# A helical minibinder against Penicillium cofilin

The target is the actin-binding protein cofilin, from Penicillium: MSNPSGISIADECMSAFNQLRSGPEATRPKFIIYKISDNNKSVMVEETSTVKDYEFFRRKLSAAVDKDGNPAPRYAIYDMEYDLGSEGKRTKAVFVHWGPCHASIKLSMLYASSVQQFKRAFGLNVSFFADSLEELEWAVVLKEVSGGQT

The starting binder has 72 residues: MKEEAEEVRAKAYEIVIQFRKKYSDVDPELMEELQEEFFEAFDELPFTIEDLIDMVEWMERKMERVNKEKLQ

The site centres on a cofilin helix bearing Ile105, Lys106, Met109, Ser113 and Gln116. Nearby lie Arg120, Cys101, a strand carrying Phe129, the acidic Asp131 and Glu135, and the N-terminal loop. The binder approaches with helices 2 and 3 and the loop between them. Residues numbered above 100, along with Pro4, Ser5 and Gly6, are cofilin's; all others named are the binder's.

All structures are computed, and each mutation's effect is inferred from those predictions rather than measured. Every trial is compared with the parent, the best design so far.

## The surface around Met109

Trial 1 changes alanine 41 to glutamine, and the variant is predicted to bind more strongly. In helix 2, Ala41 only grazes cofilin's Met109. The longer glutamine lies against Met109 and Leu110 and hydrogen-bonds to the Lys106 backbone, while Glu37 and Phe38 also come to rest on Met109. These gains plausibly outweigh lost contacts at Pro4 and Gln116. The variant becomes the parent.

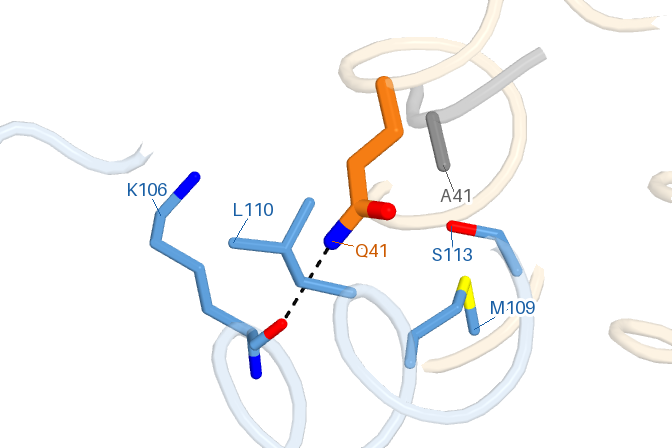
Alanine 41 to glutamine near Lys106, Met109, Leu110 and Ser113, with the old side chain gray, the new one orange and cofilin's residues blue. Only one of the repeated predictions is pictured each time, with dashes for its possible hydrogen bonds; the text follows the consensus of the predictions, so the two can differ.

Trial 2 changes phenylalanine 38 to asparagine. Predicted binding is far weaker than the parent's, and no reliable complex emerges. Phe38 rests on Met109, and a small polar amide is probably a poor substitute for its hydrophobic ring. The parent stays.

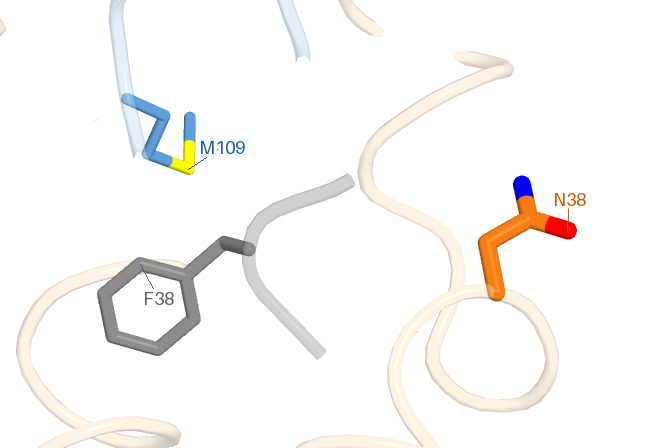
Phenylalanine 38 to asparagine, overlaid on the parent's pose beside cofilin's Met109.

Trial 3 combines glutamate 37 to tryptophan, glutamate 40 to glycine and leucine 45 to histidine. Calculations indicate that the set strongly disfavors complex formation, and it is dropped. Both glutamates lose their salt bridges to Lys106, Trp37 touches only Met109, and the loop's His45 meets Ser5. Gln41 also loses its backbone hydrogen bond. Leaving Lys106 without an acidic partner may be costly, as may glycine in a helix.

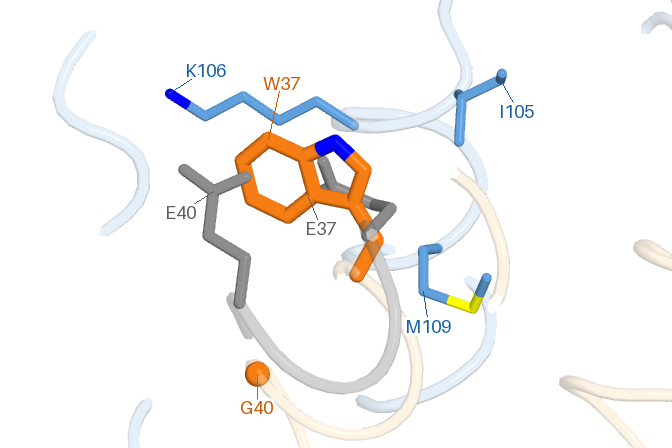
Glutamate 37 to tryptophan and glutamate 40 to glycine, with cofilin's Ile105, Lys106 and Met109.

Trial 4 changes methionine 55 to histidine, and the variant is expected to bind much less strongly. This helix 3 position contacts Met109 and Ser113 with either side chain, and histidine even adds a hydrogen bond to Ser113. The contacts alone do not explain the loss; a rigid polar ring may fit here less well than flexible, nonpolar methionine. Met55 is kept.

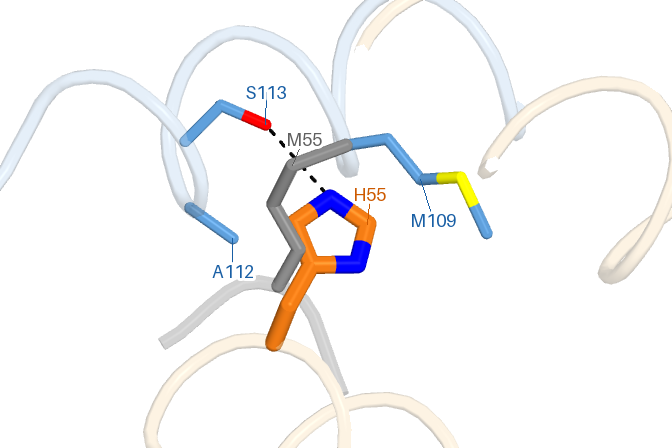
Methionine 55 to histidine, facing cofilin's Met109, Ala112 and Ser113.

Trial 5 combines glutamate 37 to methionine, glutamate 40 to methionine and glutamine 41 to glutamate. Modelled binding falls far below that of the parent, which stands. Both salt bridges to Lys106 disappear again, as does that between Glu50 and Arg120. Glu41 still lies on Met109 and Leu110, but a carboxylate cannot donate glutamine's hydrogen bond to the backbone. Any of these losses could contribute.

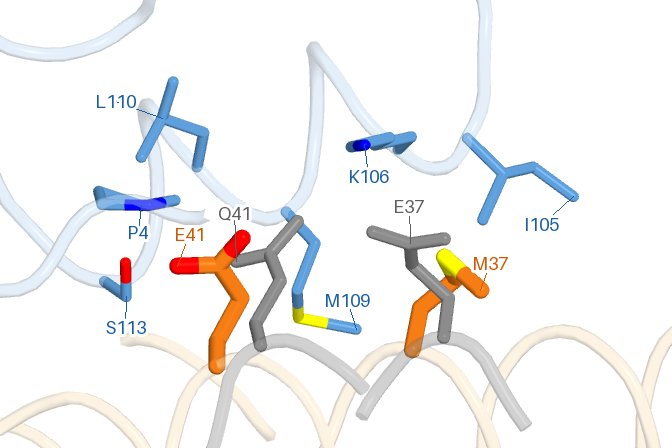
Glutamine 41 to glutamate and glutamate 37 to methionine, near cofilin's Ile105, Lys106, Met109 and Leu110.

## The binder's loop and its neighbours

Trial 6 pairs leucine 45 to asparagine with glutamate 50 to aspartate. By calculation, the pair disfavors the complex and is discarded. Position 45 only brushes cofilin before and after. At position 50 in helix 3, the shorter aspartate loses the salt bridge to Arg120. Phe38 also leaves Met109 and Gln41 loses its hydrogen bond to Lys106, so the cause may lie away from the mutated positions.

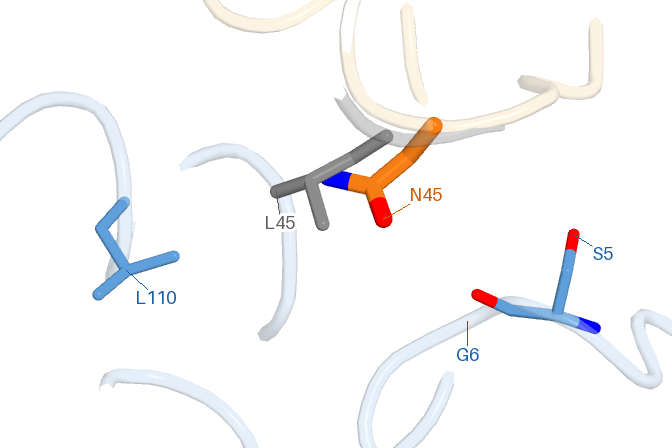
Leucine 45 to asparagine, beside cofilin's Ser5, Gly6 and Leu110.

Trial 7 pairs glutamate 33 to leucine with glutamate 50 to tyrosine. The variant is predicted to bind far less strongly and is set aside. In the parent, Glu33 leans on Ile105 and Glu50 pairs with Arg120. Leucine might seem a natural neighbour for isoleucine, but the variant has no dependable placement from which to judge either mutation.

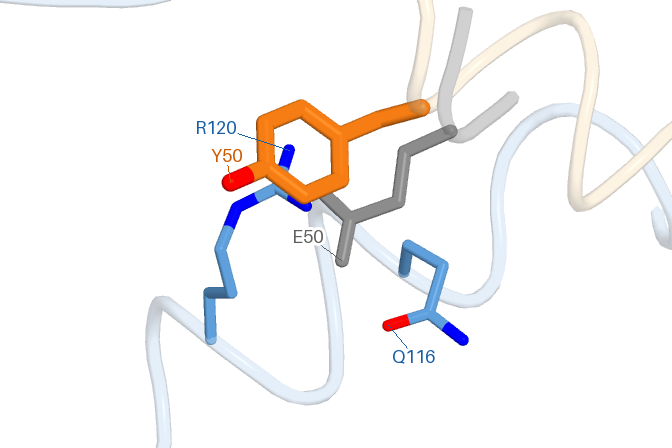
Glutamate 50 to tyrosine, overlaid on the parent's pose near cofilin's Gln116 and Arg120.

Trial 8 makes two loop mutations, phenylalanine 47 to histidine and threonine 48 to alanine. Predicted binding drops sharply, with no well-defined complex, and neither is kept. Phe47 sits against Ser113, whereas Thr48 has no consistent contact. The more polar ring is the likelier culprit, although the threonine could help shape the loop.

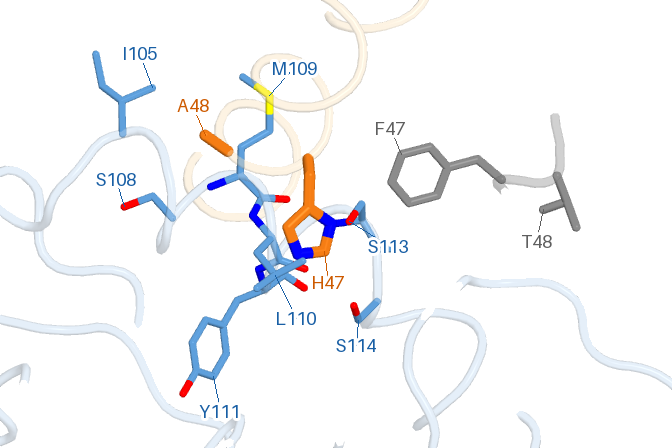
Phenylalanine 47 to histidine and threonine 48 to alanine, overlaid on the parent's pose near cofilin's Met109, Leu110, Ser113 and Ser114.

Trial 9 pairs valine 8 to isoleucine with proline 46 to asparagine. Calculations indicate that the pair favors complex formation, and both are carried forward. Position 8, in helix 1, has no lasting contact with cofilin in either form. Pro46 has a backbone hydrogen bond with Gly6, whereas Asn46 lies against Ser5. That exchange does not clearly explain the gain; a more flexible loop or better internal packing might.

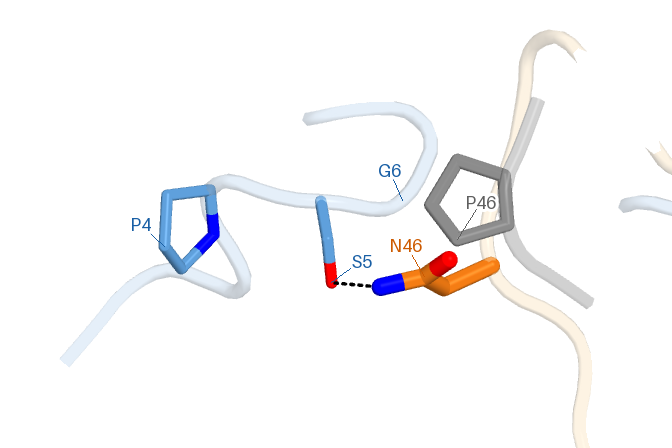
Proline 46 to asparagine, beside cofilin's Pro4, Ser5 and Gly6.

## The binding faces of helices 2 and 3

Trial 10 pairs glutamate 37 to alanine with glutamine 41 to proline. The variant is expected to bind less strongly, so the parent remains. Ala37 still touches Lys106 and Met109 but forms no salt bridge. In this parent, Gln41 hydrogen-bonds to Ser113 and the backbone of Lys106 and Leu110. Proline makes no stable contact, and it also tends to disrupt helices.

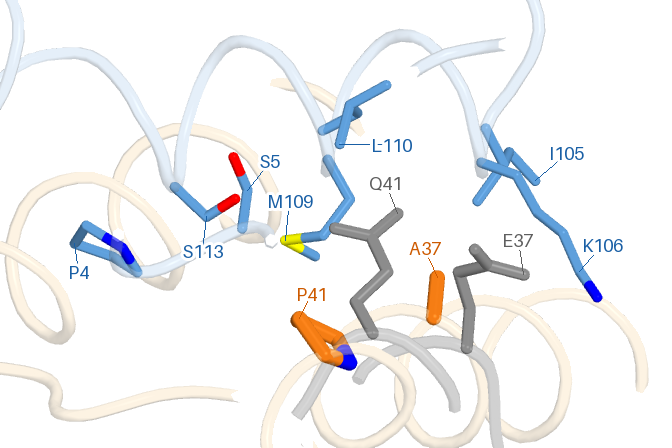
Glutamate 37 to alanine and glutamine 41 to proline, with cofilin's Lys106, Met109, Leu110 and Ser113.

Trial 11 pairs glutamate 37 to alanine with tryptophan 58 to tyrosine. Binding is predicted to be stronger, and this variant becomes the parent. Ala37 touches only Met109. Trp58 spans Ile105, Ser108, Met109, Ala112 and Phe129, while the smaller tyrosine keeps only Ser108 and Met109. Lys62 now reaches Ile105 and Asp51 reaches Gln116, so the helices may seat differently.

The salt bridges from positions 37 and 50 and some Gln41 hydrogen bonds are lost, so more contacts need not mean a better prediction. Since alanine is tolerated here, proline becomes the main suspect in trial 10.

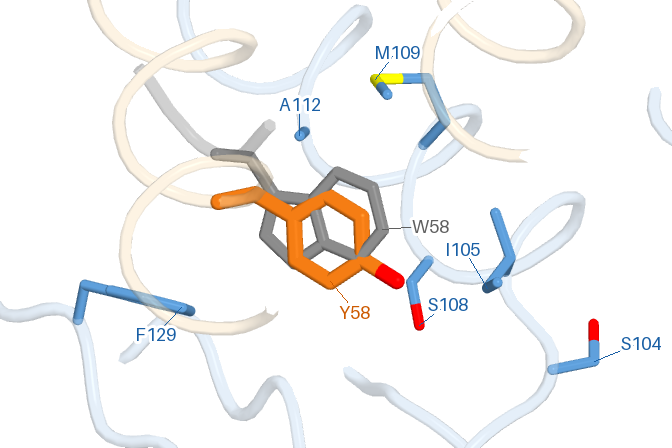
Tryptophan 58 to tyrosine, among cofilin's Ile105, Ser108, Met109, Ala112 and Phe129.

Trial 12 pairs methionine 59 to phenylalanine with arginine 61 to glutamine. In the model, the pair strongly disfavors the complex and is not retained. Met59 rests on Met109, which the stiffer phenylalanine hardly reaches. Arg61 lies on Phe129 and forms salt bridges with Asp131 and Glu135; neutral glutamine offers only a hydrogen bond to Asp131. Both packing and charge pairing may suffer.

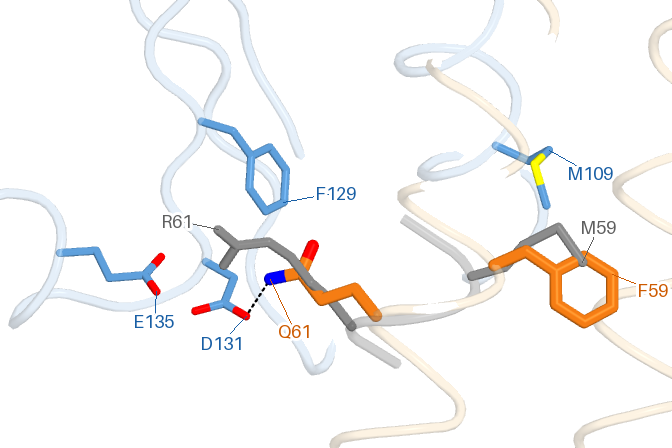
Arginine 61 to glutamine and methionine 59 to phenylalanine, with cofilin's Met109, Phe129, Asp131 and Glu135.

Trial 13 combines phenylalanine 38 to glutamate, glutamate 50 to tryptophan and tyrosine 58 to lysine. The variant is predicted to bind far less strongly, cannot be placed reliably, and is dropped. Two aromatic rings beside Met109 become charged groups, which are likely to be costly to bury. A bulky ring also replaces the glutamate against Gln116.

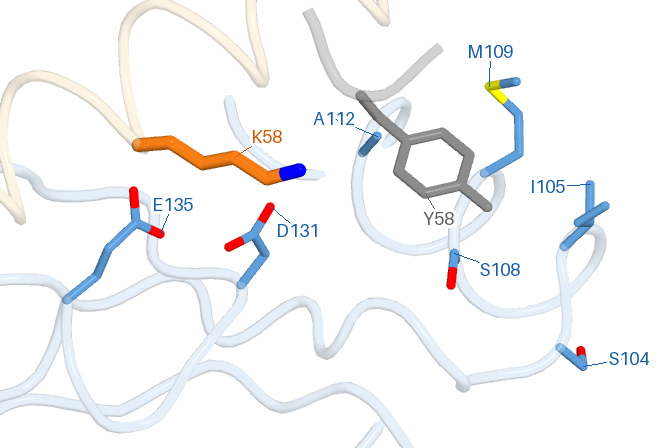
Tyrosine 58 to lysine, overlaid on the parent's pose near cofilin's Ile105, Ser108, Met109 and Ala112.

## The acidic patch and the rim

Trial 14 changes arginine 65 to lysine. Predicted binding is weaker than the parent's, so arginine stays. Both side chains form a salt bridge with Asp131, but only arginine also lies against Cys101. Its broad guanidinium group apparently supplies packing as well as charge.

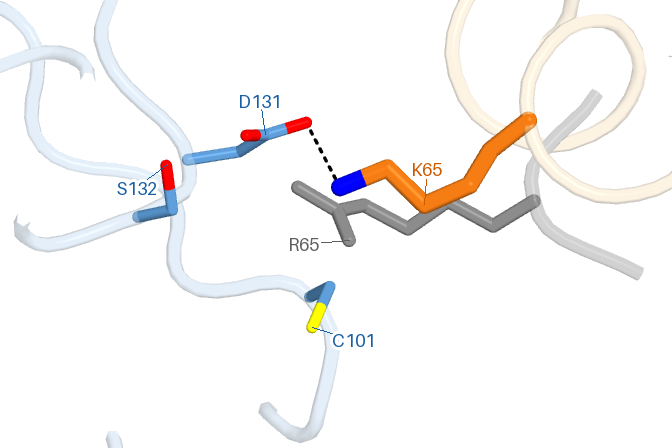
Arginine 65 to lysine, near cofilin's Cys101, Asp131 and Ser132.

Trial 15 combines phenylalanine 38 to tryptophan, arginine 61 to histidine and arginine 65 to lysine. Calculations weigh heavily against this complex and give no trustworthy pose; the parent stands. Lys65 is already unfavorable alone, and the short, mostly neutral histidine probably cannot replace Arg61's salt bridges. Phe38 only grazes Met109 in this parent, so tryptophan might instead disturb the binder's own packing.

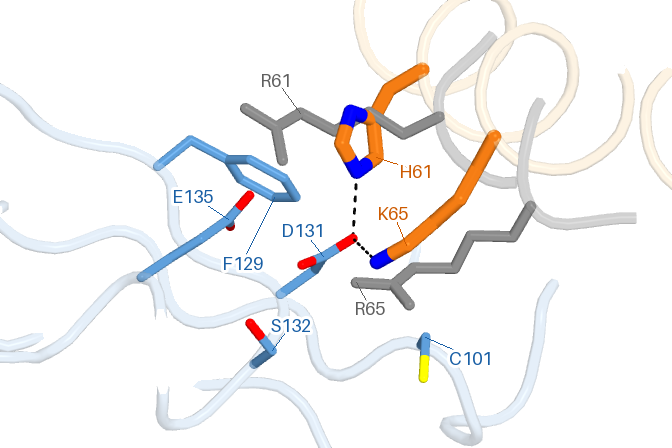
Arginine 61 to histidine and arginine 65 to lysine, overlaid on the parent's pose near cofilin's Cys101, Phe129, Asp131 and Glu135.

Trial 16 combines glutamate 33 to glutamine, glutamate 36 to aspartate and arginine 61 to lysine. The variant is expected to bind less strongly and is discarded. Gln33 still rests on Ile105, while Asp36 loses a marginal contact with Lys106. Lys61 keeps the Glu135 salt bridge, trades the one with Asp131 for packing, and hydrogen-bonds to the Phe129 backbone. These modest shifts reveal no clear cause.

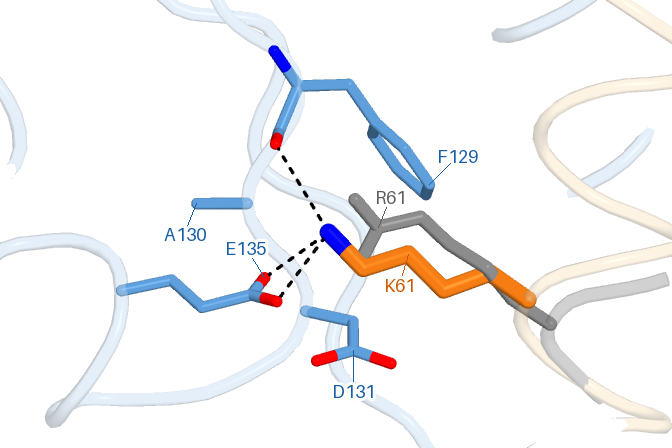
Arginine 61 to lysine, facing cofilin's Phe129, Ala130, Asp131 and Glu135.

Trial 17 combines leucine 45 to arginine, glutamate 50 to alanine and arginine 61 to lysine. Modelled binding is stronger, and all three are carried forward. Position 45 has no consistent contact either way, and Ala50 touches Gln116 as glutamate did. Lys61 again lies on Phe129 and Asp131 and pairs with Glu135. The contacts do not account for the gain, but lysine's presence in both variants suggests that the helix 2 mutations are the problem in trial 16.

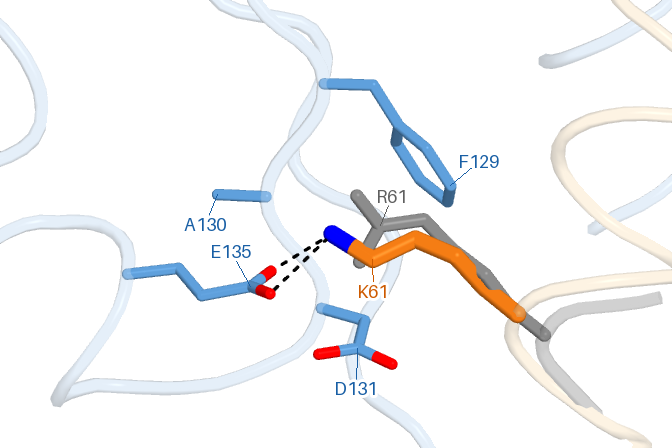
Arginine 61 to lysine, beside cofilin's Phe129, Asp131 and Glu135.

Trial 18 pairs leucine 34 to glycine with alanine 37 to aspartate. Calculations indicate that the pair strongly disfavors the complex, leaving no convincing pose, and the parent is kept. Leu34 brushes Ile105 and Met109, and Ala37 rests on Met109. Glycine and aspartate are both poor helix formers, so helix 2 may weaken as it loses nonpolar surface.

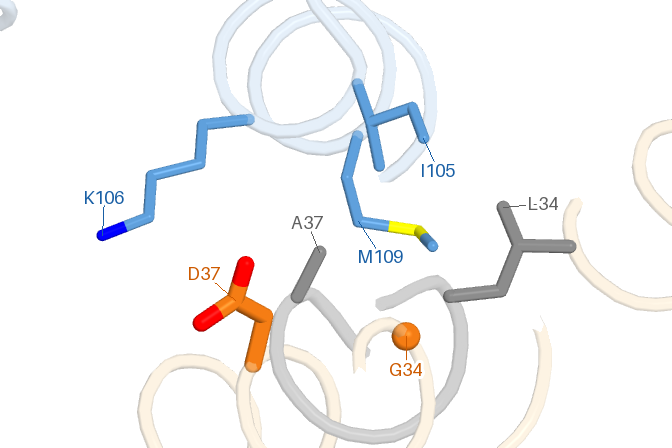
Alanine 37 to aspartate and leucine 34 to glycine, overlaid on the parent's pose near cofilin's Ile105, Lys106 and Met109.

## The whole interface

The best design overall is the variant from trial 17: MKEEAEEIRAKAYEIVIQFRKKYSDVDPELMEELQEAFFEQFDERNFTIADLIDMVEYMEKKMERVNKEKLQ

It carries Ile8, Ala37, Gln41, Arg45, Asn46, Ala50, Tyr58 and Lys61. Its interface is modelled with confidence, and it is predicted to bind far more strongly than the starting design.

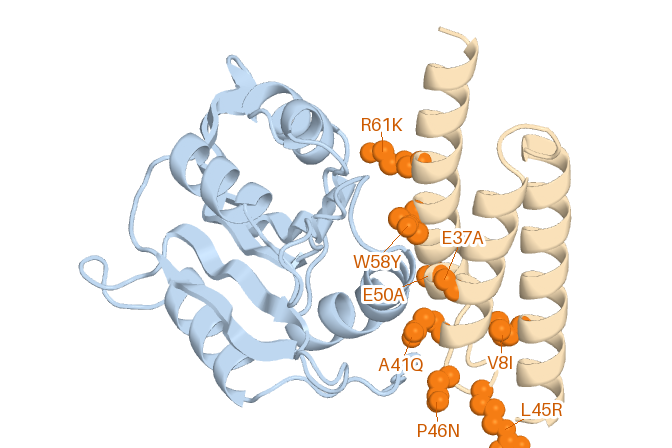
The final complex, with cofilin pale blue, the binder pale orange and side chains that differ from the start as orange spheres.

The predictions favor uncharged side chains around cofilin's Met109: alanine at binder position 37, methionines at 55 and 59, tyrosine at 58, and a glutamine at 41 that extends to Leu110 and Ser113. Phenylalanines are preferred at 38, perhaps partly to support the fold, and at 47, against Pro4 and Ser113. Asp54 hydrogen-bonds to Gln116 but is untested by mutation.

At the edges, the predictions favor complementary charge: Glu40 opposite Lys106, a long basic side chain at 61 over Phe129 and Glu135, and arginine at 65 for Asp131 and Cys101. Salt bridges from 37 and 50 appear dispensable. The predictions disfavor asparagine at 38, histidine at 55 and lysine at 65. With less certainty, because these are tried only in combination, they also disfavor large aromatics at 50, a charge at 58, and glycine or proline within helix 2.